Target, a DUF982 domain-containing protein from an unclassified Rhizobium: MDPKRWSRPIYFQASRYGEFRTVTNTSEAATALNTAWPIDRGRSLKTAKRTCQQVLSGKRPPSEARNAFIAAAVEANVYVKER

Starting binder, a nanobody numbered sequentially along its chain: QVQLQESGGGLVQAGGSLTLSCAVSGLTFRFTLIGWFRQAPGKEREFVAAIDGLDGDTYYTDSVKGRFTISRDNAKNTVFLQMNSLKPEDTAVYYCAAQKVVLLEYLKRPESYKYWGQGTQVTVSS

Computed backbone of the complex, before any changes:
Amino acid sequence: MDPKRWSRPIYFQASRYGEFRTVTNTSEAATALNTAWPIDRGRSLKTAKRTCQQVLSGKRPPSEARNAFIAAAVEANVYVKER
Amino acid sequence: QVQLQESGGGLVQAGGSLTLSCAVSGLTFRFTLIGWFRQAPGKEREFVAAIDGLDGDTYYTDSVKGRFTISRDNAKNTVFLQMNSLKPEDTAVYYCAAQKVVLLEYLKRPESYKYWGQGTQVTVSS
Repeated sequence: MDPKRWSRPIYFQASRYGEFRTVTNTSEAATALNTAWPIDRGRSLKTAKRTCQQVLSGKRPPSEARNAFIAAAVEANVYVKER
Repeated sequence: QVQLQESGGGLVQAGGSLTLSCAVSGLTFRFTLIGWFRQAPGKEREFVAAIDGLDGDTYYTDSVKGRFTISRDNAKNTVFLQMNSLKPEDTAVYYCAAQKVVLLEYLKRPESYKYWGQGTQVTVSS
């Protein structure tokens, strides 16, 4: 399955103990949102999960998943930085 | 429990210098972007400078480049704004603020910052 790559990766704090991960595509973003995300509910979280599914199925461009992931990180108070 | 405390404001003559401090508690400093904003009477709050706690990258608005320097002391959880060559138009209340989003479009927006200090007045006389 095409992971739907992003032209500009996102570096984010994957755990409260300072572990960082780079997200380079929509598949990796979907995994992060569905496993060990800091909050279990939120409008931006719901939108990001749905948007990632739609991008992975070919219905939306990968940039929309990237933007939705950033919004979910902001909502969850997660450190994020463009690399 | 998160606290940001500004200090160092005051009255200074044009061409003078002033150093502002922002003491931060209740946050993991390493995973935090600290920004300085200012608000002059009758104007909107505007971005001045920011520093990333993780790698120390700095960001400045164009009008202060070459005059202001933002720095940090990780041991003291404190951010400094060194203001040189001050002008009357630098007169404002200066606020420090904290967020976790180190993206250019977010770091300059006051709406993106979750925590704010109470502000310190800087007055530059001619």

The site centres on the target's stretch from Asn77 to Arg83, flanked by helix residues Ile70 and Val74 and by Gln13, Gly18 and Phe20. The binder's CDR3 runs along that stretch and reaches the helix, CDR2 faces target Tyr79 and Lys81, and CDR1 lies near Gly18. Nothing here is measured in a lab: structures and outcomes alike are computed.

## Mutant 1: V101S/L104R

In CDR3, Val101 rests against target Val74 and Val80, while Leu104 has no lasting contact. Binding-wise, V101S/L104R is predicted to be about unchanged. Ser101 only grazes the two valines, Arg104 makes a backbone hydrogen bond to target Glu82, and binder Tyr106 leaves target Ile70. Gains and losses may cancel, and the starting sequence remains the working design.

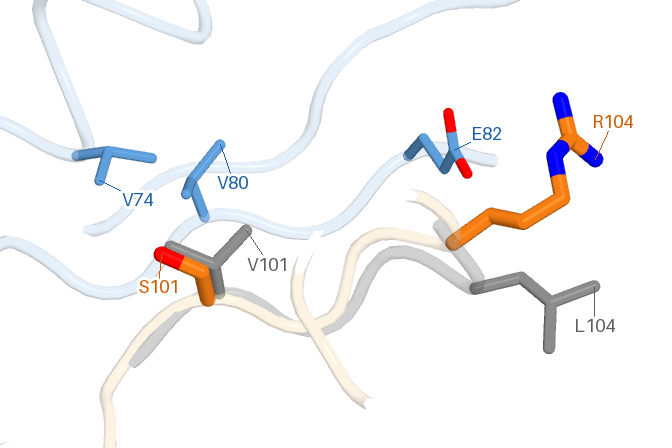
V101S/L104R beside target Val74, Val80 and Glu82, with old side chains gray, new ones orange and target residues blue. The close-ups each come from a single predicted structure, whose polar contacts are dashed; some don't hold up in repeat predictions, and the text doesn't count them.

## Mutant 2: V101S/Y106T

The same swap at Val101 is paired with one at Tyr106, which leans on target Ile70 and Val74. Modelled binding is stronger than that of the working design. Ser101 again skims the valines and Thr106 makes no steady contact, while binder Tyr115 gains a hydrogen bond to target Asn77. Smaller side chains may let CDR3 settle differently, though the contacts hardly explain the gain. Both swaps are carried forward.

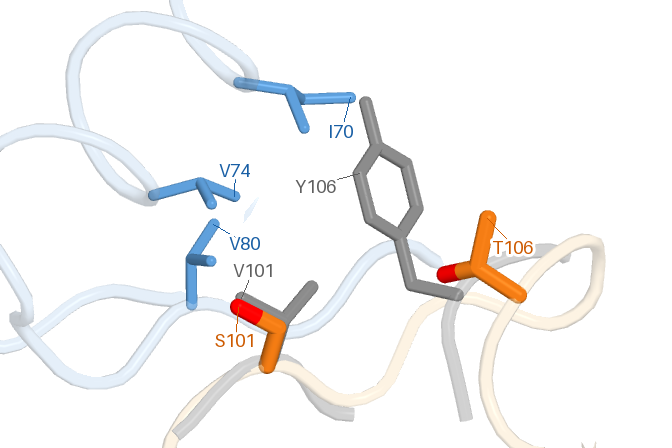
V101S/Y106T with target Ile70, Val74 and Val80.

## Mutant 3: D52E/Y59F

In CDR2, Asp52 lies against target Tyr79, hydrogen-bonds to it and forms a salt bridge with target Lys81, which binder Tyr59 just brushes. Compared with the working design, D52E/Y59F is predicted to reduce affinity sharply. Glu52 keeps the salt bridge but loses Tyr79, and Phe59 has no stable contact. The longer acid probably cannot serve both partners, although the swaps are not separated. Neither is kept.

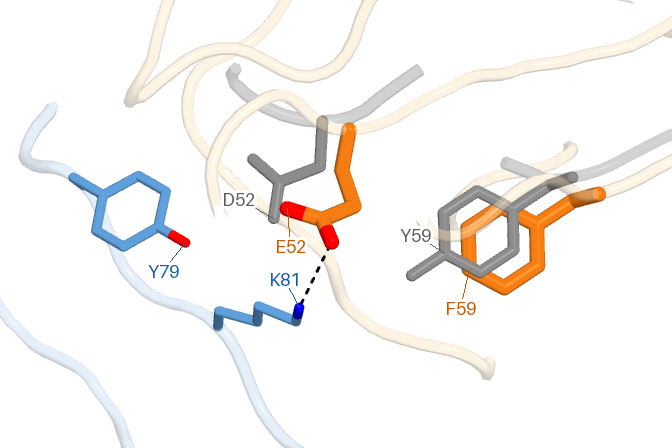
D52E/Y59F with target Tyr79 and Lys81.

## Mutant 4: K100E/L104N

Binder Lys100 lies along target Asn77 and Val78 and pairs backbone to backbone with Val80. Binder Leu104 now grazes target Glu82. In the prediction, this change seems to hurt badly, and it is dropped. Glu100 retains only Asn77, while Asn104 gains a backbone hydrogen bond to Glu82. Binder Lys114 replaces Tyr115 in bonding to Asn77, and binder Phe31 leaves target Tyr79. Losing the backbone pairing is a plausible cause.

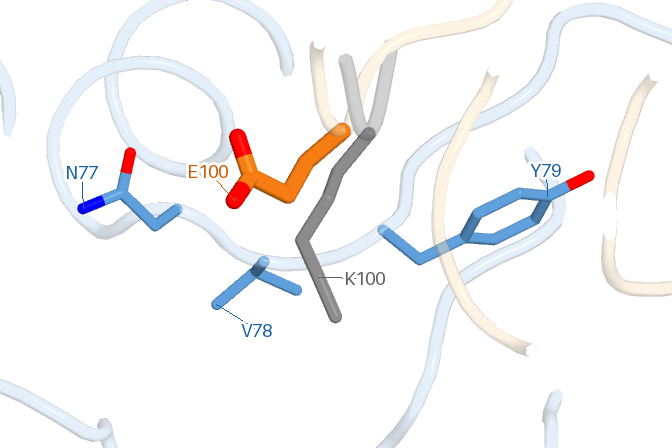
K100E with target Asn77, Val78 and Tyr79.

## Mutant 5: S101G/V102I

Binder Ser101 skims target Val74 and Val80. Its neighbour Val102 sits against target Tyr79 and Lys81 and shares backbone hydrogen bonds with Val80 and Glu82. What S101G/V102I produces is far weaker predicted binding, so it is set aside. The mutant cannot be placed reliably on the target. Glycine may loosen the paired segment, or isoleucine may crowd it.

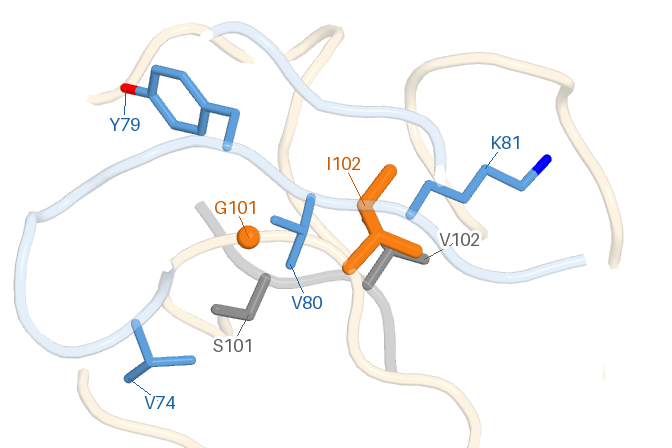
S101G/V102I with target Val74, Tyr79, Val80 and Lys81.

## Mutant 6: D55S/Y115W

Asp55 in CDR2 forms a salt bridge with target Lys81, and Tyr115 in CDR3 hydrogen-bonds to target Asn77. Binding-wise, D55S/Y115W is predicted to be severely impaired. No dependable complex emerges. Serine removes a charge facing the lysine, and tryptophan trades a hydroxyl for bulk, so either could contribute. The working design stands.

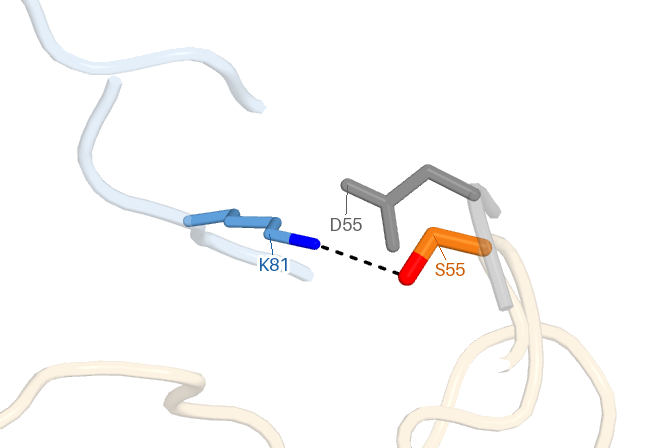
D55S with target Lys81.

## Mutant 7: D57N/S101T/V102H

Binder Asp57 also pairs with target Lys81, Ser101 lightly meets target Val74 and Val80, and Val102 lies against the target's strand. Computed binding is far weaker than that of the working design, with no trustworthy placement. Asparagine gives up the negative charge, and histidine puts a polar ring where a compact hydrophobic group sat. The blame cannot be divided, and all three swaps are discarded.

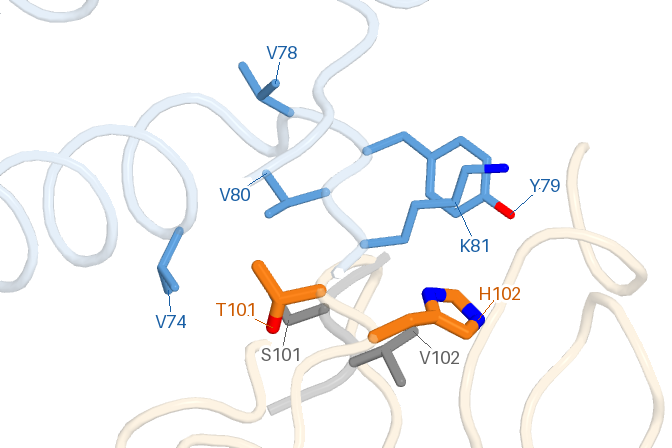
S101T/V102H with target Val74, Val78, Tyr79, Val80 and Lys81.

## Mutant 8: K100L/L104V/K114Y

Binder Lys100 and Lys114 both touch target Asn77, with Lys100 also meeting Val78 and the Val80 backbone. Binder Leu104 brushes target Glu82. This mutant is predicted to reduce affinity greatly and is not kept. Leu100 holds Asn77 and Val78 but loses the backbone bond, as glutamate did, which again suggests that bond matters. Val104 grazes Glu82, Tyr114 grazes target Val74 and Asn77, and binder Tyr115 loses its hydrogen bond.

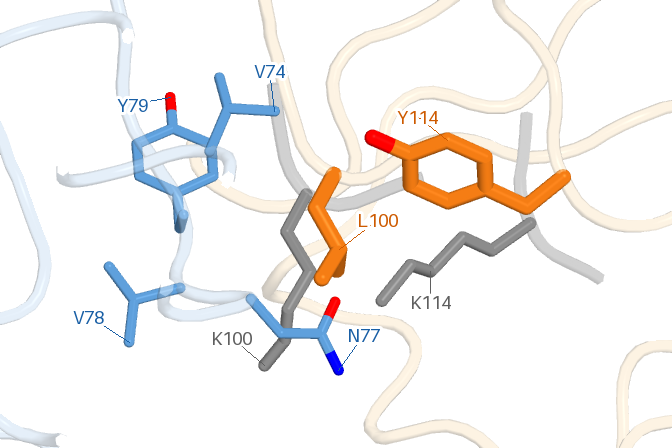
K100L/K114Y with target Val74, Asn77, Val78 and Tyr79.

## Mutant 9: L104R/L107I

In CDR3, Leu104 makes only glancing contact with target Glu82, and Leu107 has no regular partner. The change seems to help predicted binding. Arg104 forms a backbone hydrogen bond to Glu82, Ile107 stays off the target, and binder Glu105 comes near the like-charged Glu82. Arginine's positive charge may suit this acidic spot, but the bond alone is no guarantee, since it also appears in mutants 1 and 4. Both swaps join the working design.

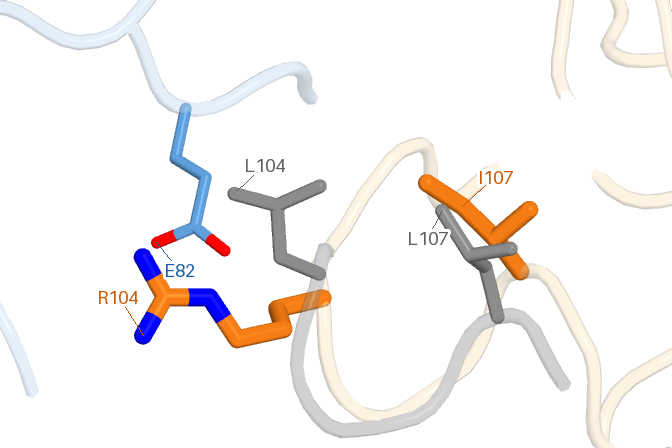
L104R/L107I with target Glu82.

## Mutant 10: K100T/S101F

Binder Lys100 contacts target Asn77, Val78 and the Val80 backbone, while Ser101 skims target Val74 and Val80. What K100T/S101F produces is weaker modelled binding, and it goes no further. Thr100 hydrogen-bonds to Asn77 and keeps the backbone pairing but loses Val78. Phe101 presses against Val74 and Asn77, and binder Asp52 no longer lies snugly against target Tyr79. The surviving backbone bond may explain why this loss is milder than with Glu100 or Leu100.

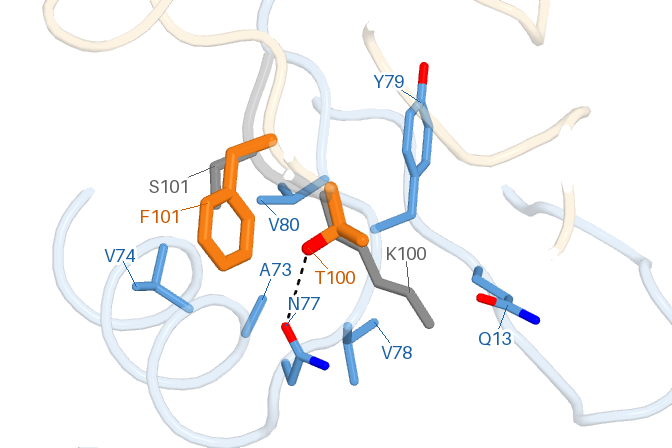
K100T/S101F with target Gln13, Ala73, Val74 and Asn77 through Val80.

## Mutant 11: T32L/L54N/Y115Q

Thr32 in CDR1 grazes target Tyr79, Leu54 in CDR2 rests on target Phe20 and Tyr79, and binder Tyr115 bonds to target Asn77. Binding-wise, this mutant is predicted to be essentially unchanged, so the working design stays. Leu32 still grazes Tyr79, and Asn54 meets both rings, suggesting that a polar residue of similar shape can serve. Gln115 loses Asn77, but binder Lys100 gains a hydrogen bond to that residue's backbone, perhaps compensating. Binder Phe31 leaves target Gly18.

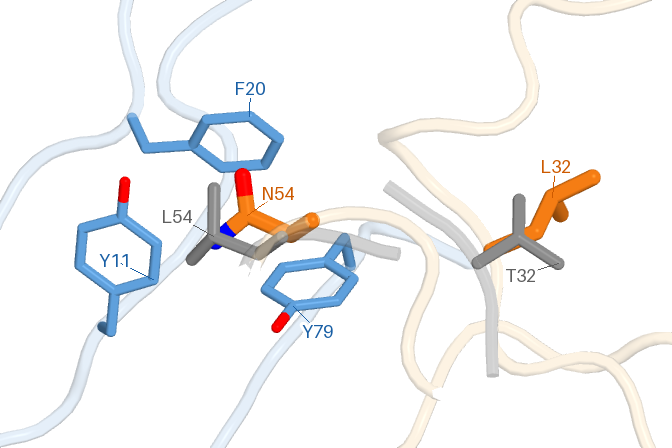
T32L/L54N with target Tyr11, Phe20 and Tyr79.

## Mutant 12: T28L/D52R

Thr28 in CDR1 brushes target Arg16, and binder Asp52 engages target Tyr79 and Lys81. Predicted binding is much weaker than that of the working design, and no reliable arrangement is found. Arginine would bring a long, positive side chain to Lys81, making repulsion and crowding likely. Like the glutamate result, this points to a short acid at position 52. Both swaps are dropped.

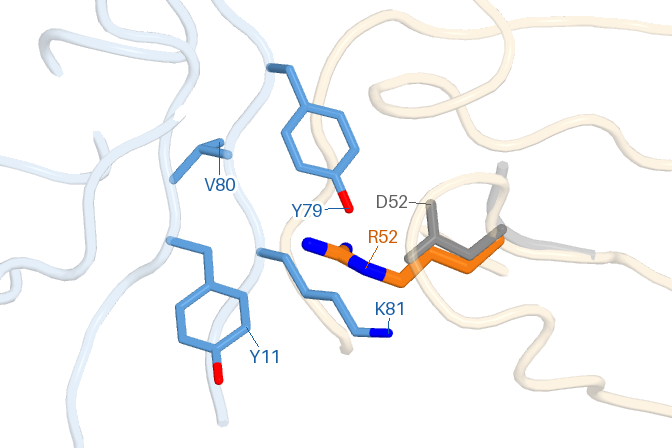
D52R, laid onto the earlier design's pose, with target Tyr11, Tyr79, Val80 and Lys81.

## Mutant 13: R30G/Y59R

Arg30 in CDR1 hydrogen-bonds to the backbone of target Gly18, and binder Tyr59 lightly touches target Lys81. R30G/Y59R is predicted to reduce affinity and is not retained. Neither new residue holds a steady contact. Glycine gives up the Gly18 bond, and Arg59 may dilute the negative charge that CDR2 presents to Lys81.

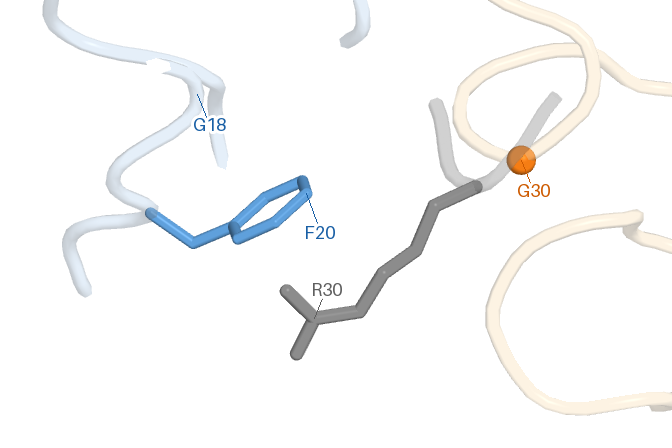
R30G with target Gly18 and Phe20.

## Mutant 14: L54I/Y59Q/L103N

Binder Leu54 covers target Phe20 and Tyr79, Tyr59 grazes target Lys81, and Leu103 nestles against target Ile70 and Glu82. The change seems to hurt predicted binding heavily, leaving no credible complex. Asparagine at 103 would offer a polar amide to hydrophobic Ile70, a likely cost, though the CDR2 swaps may contribute. The working design is unaltered.

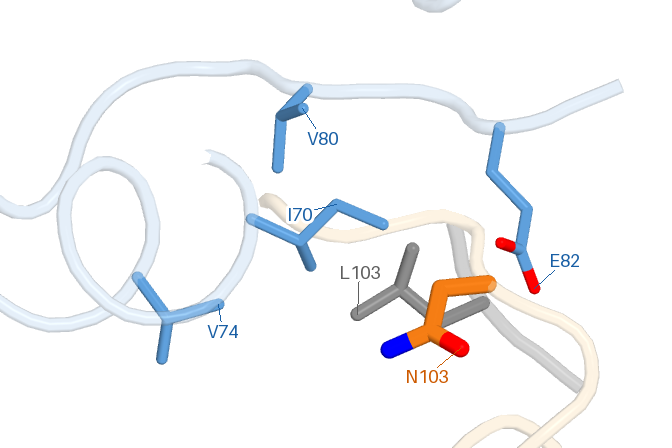
L103N with target Ile70, Val74, Val80 and Glu82.

## Mutant 15: D55N/E105L/K114E

Binder Asp55 now forms salt bridges with target Lys81 and Arg83, Glu105 sits near target Glu82, and Lys114 touches target Asn77. What this mutant produces is far weaker computed binding, with no dependable placement. Any relief from removing the like charge at 105 is apparently outweighed by neutralizing Asp55, reversing the charge at 114, or both. None is kept.

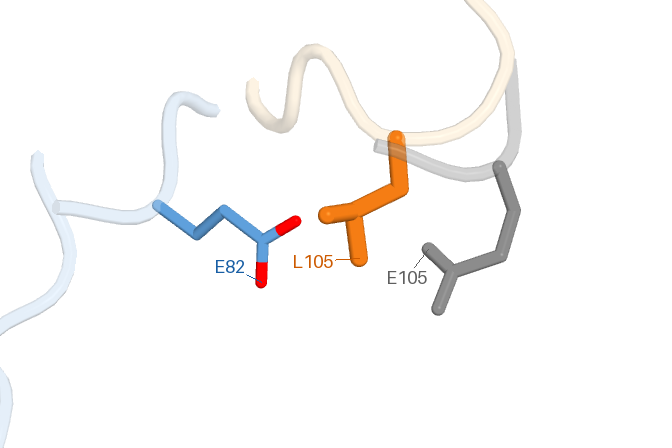
E105L, laid onto the earlier design's pose, with target Glu82.

## Mutant 16: V102F/L103N

Binder Val102 lies against target Tyr79 and Lys81 and pairs with the strand's backbone, while Leu103 meets target Ile70 and Glu82. Binding-wise, V102F/L103N is predicted to be greatly impaired, and it is discarded. Its position on the target is unresolved. Every larger residue tried at 102 accompanies such a result, as does Asn103 each time, suggesting a tight hydrophobic fit, although no swap is isolated.

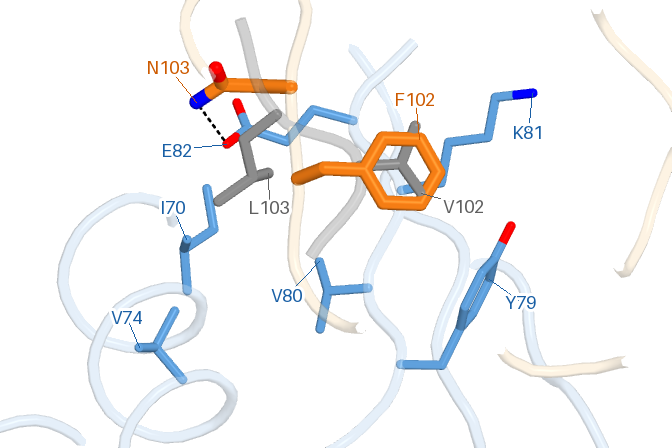
V102F/L103N with target Ile70, Val74 and Tyr79 through Glu82.

## Mutant 17: F29I/T106R/Y115Q

Binder Phe29 and Thr106 have no lasting target contact, and Tyr115 bonds to target Asn77. Modelled binding is stronger than that of the working design, and all three swaps are kept. Arg106 reaches target Val74, while Ile29 and Gln115 make no steady contact. Binder Phe31 leaves target Tyr79, and Val102 loses its backbone bond to target Glu82 but keeps that to Val80. Arginine's long aliphatic stem may usefully cover Val74, though it cannot be credited alone.

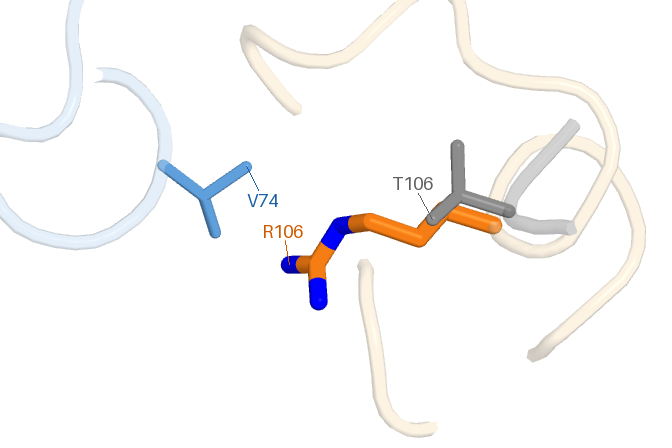
T106R with target Val74.

## What the target wants

The best design overall is mutant 17, carrying F29I/V101S/L104R/Y106R/L107I/Y115Q relative to the start. It is predicted to bind far better than the start, with a confidently modelled interface.

Final binder: QVQLQESGGGLVQAGGSLTLSCAVSGLTIRFTLIGWFRQAPGKEREFVAAIDGLDGDTYYTDSVKGRFTISRDNAKNTVFLQMNSLKPEDTAVYYCAAQKSVLRERIKRPESYKQWGQGTQVTVSS

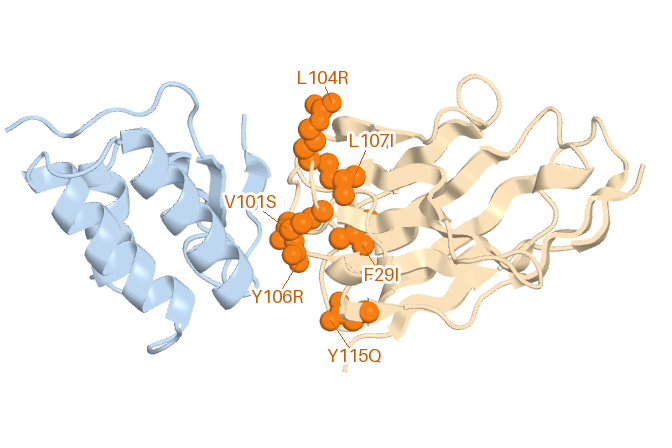
The whole final complex, with the target pale blue, the binder pale orange and side chains that differ from the start as orange spheres.

The predictions favor a CDR3 that pairs with the backbone of target Val80 through Lys100 and Val102. They favor lysine at binder position 100, compact valine at 102 against target Tyr79 and Lys81, and hydrophobic leucine at 103 against target Ile70. In CDR2, they favor aspartates at 52, 55 and 57 around target Lys81, with 52 also bonding to Tyr79 and the other two reaching Arg83.

Around this core, the favored combination has a small serine at binder position 101, arginine at 104 by target Glu82, arginine at 106 by target Val74, and the original Arg30 and Lys114. Binder position 54 appears to accept leucine or asparagine, and Tyr115 seems dispensable.

Since every swap is tested in company, these preferences are inferences. The predictions argue against neutralizing or reversing the CDR2 acids, lengthening Asp52, enlarging Val102, making position 103 polar, or disturbing the backbone pairing with target Val80.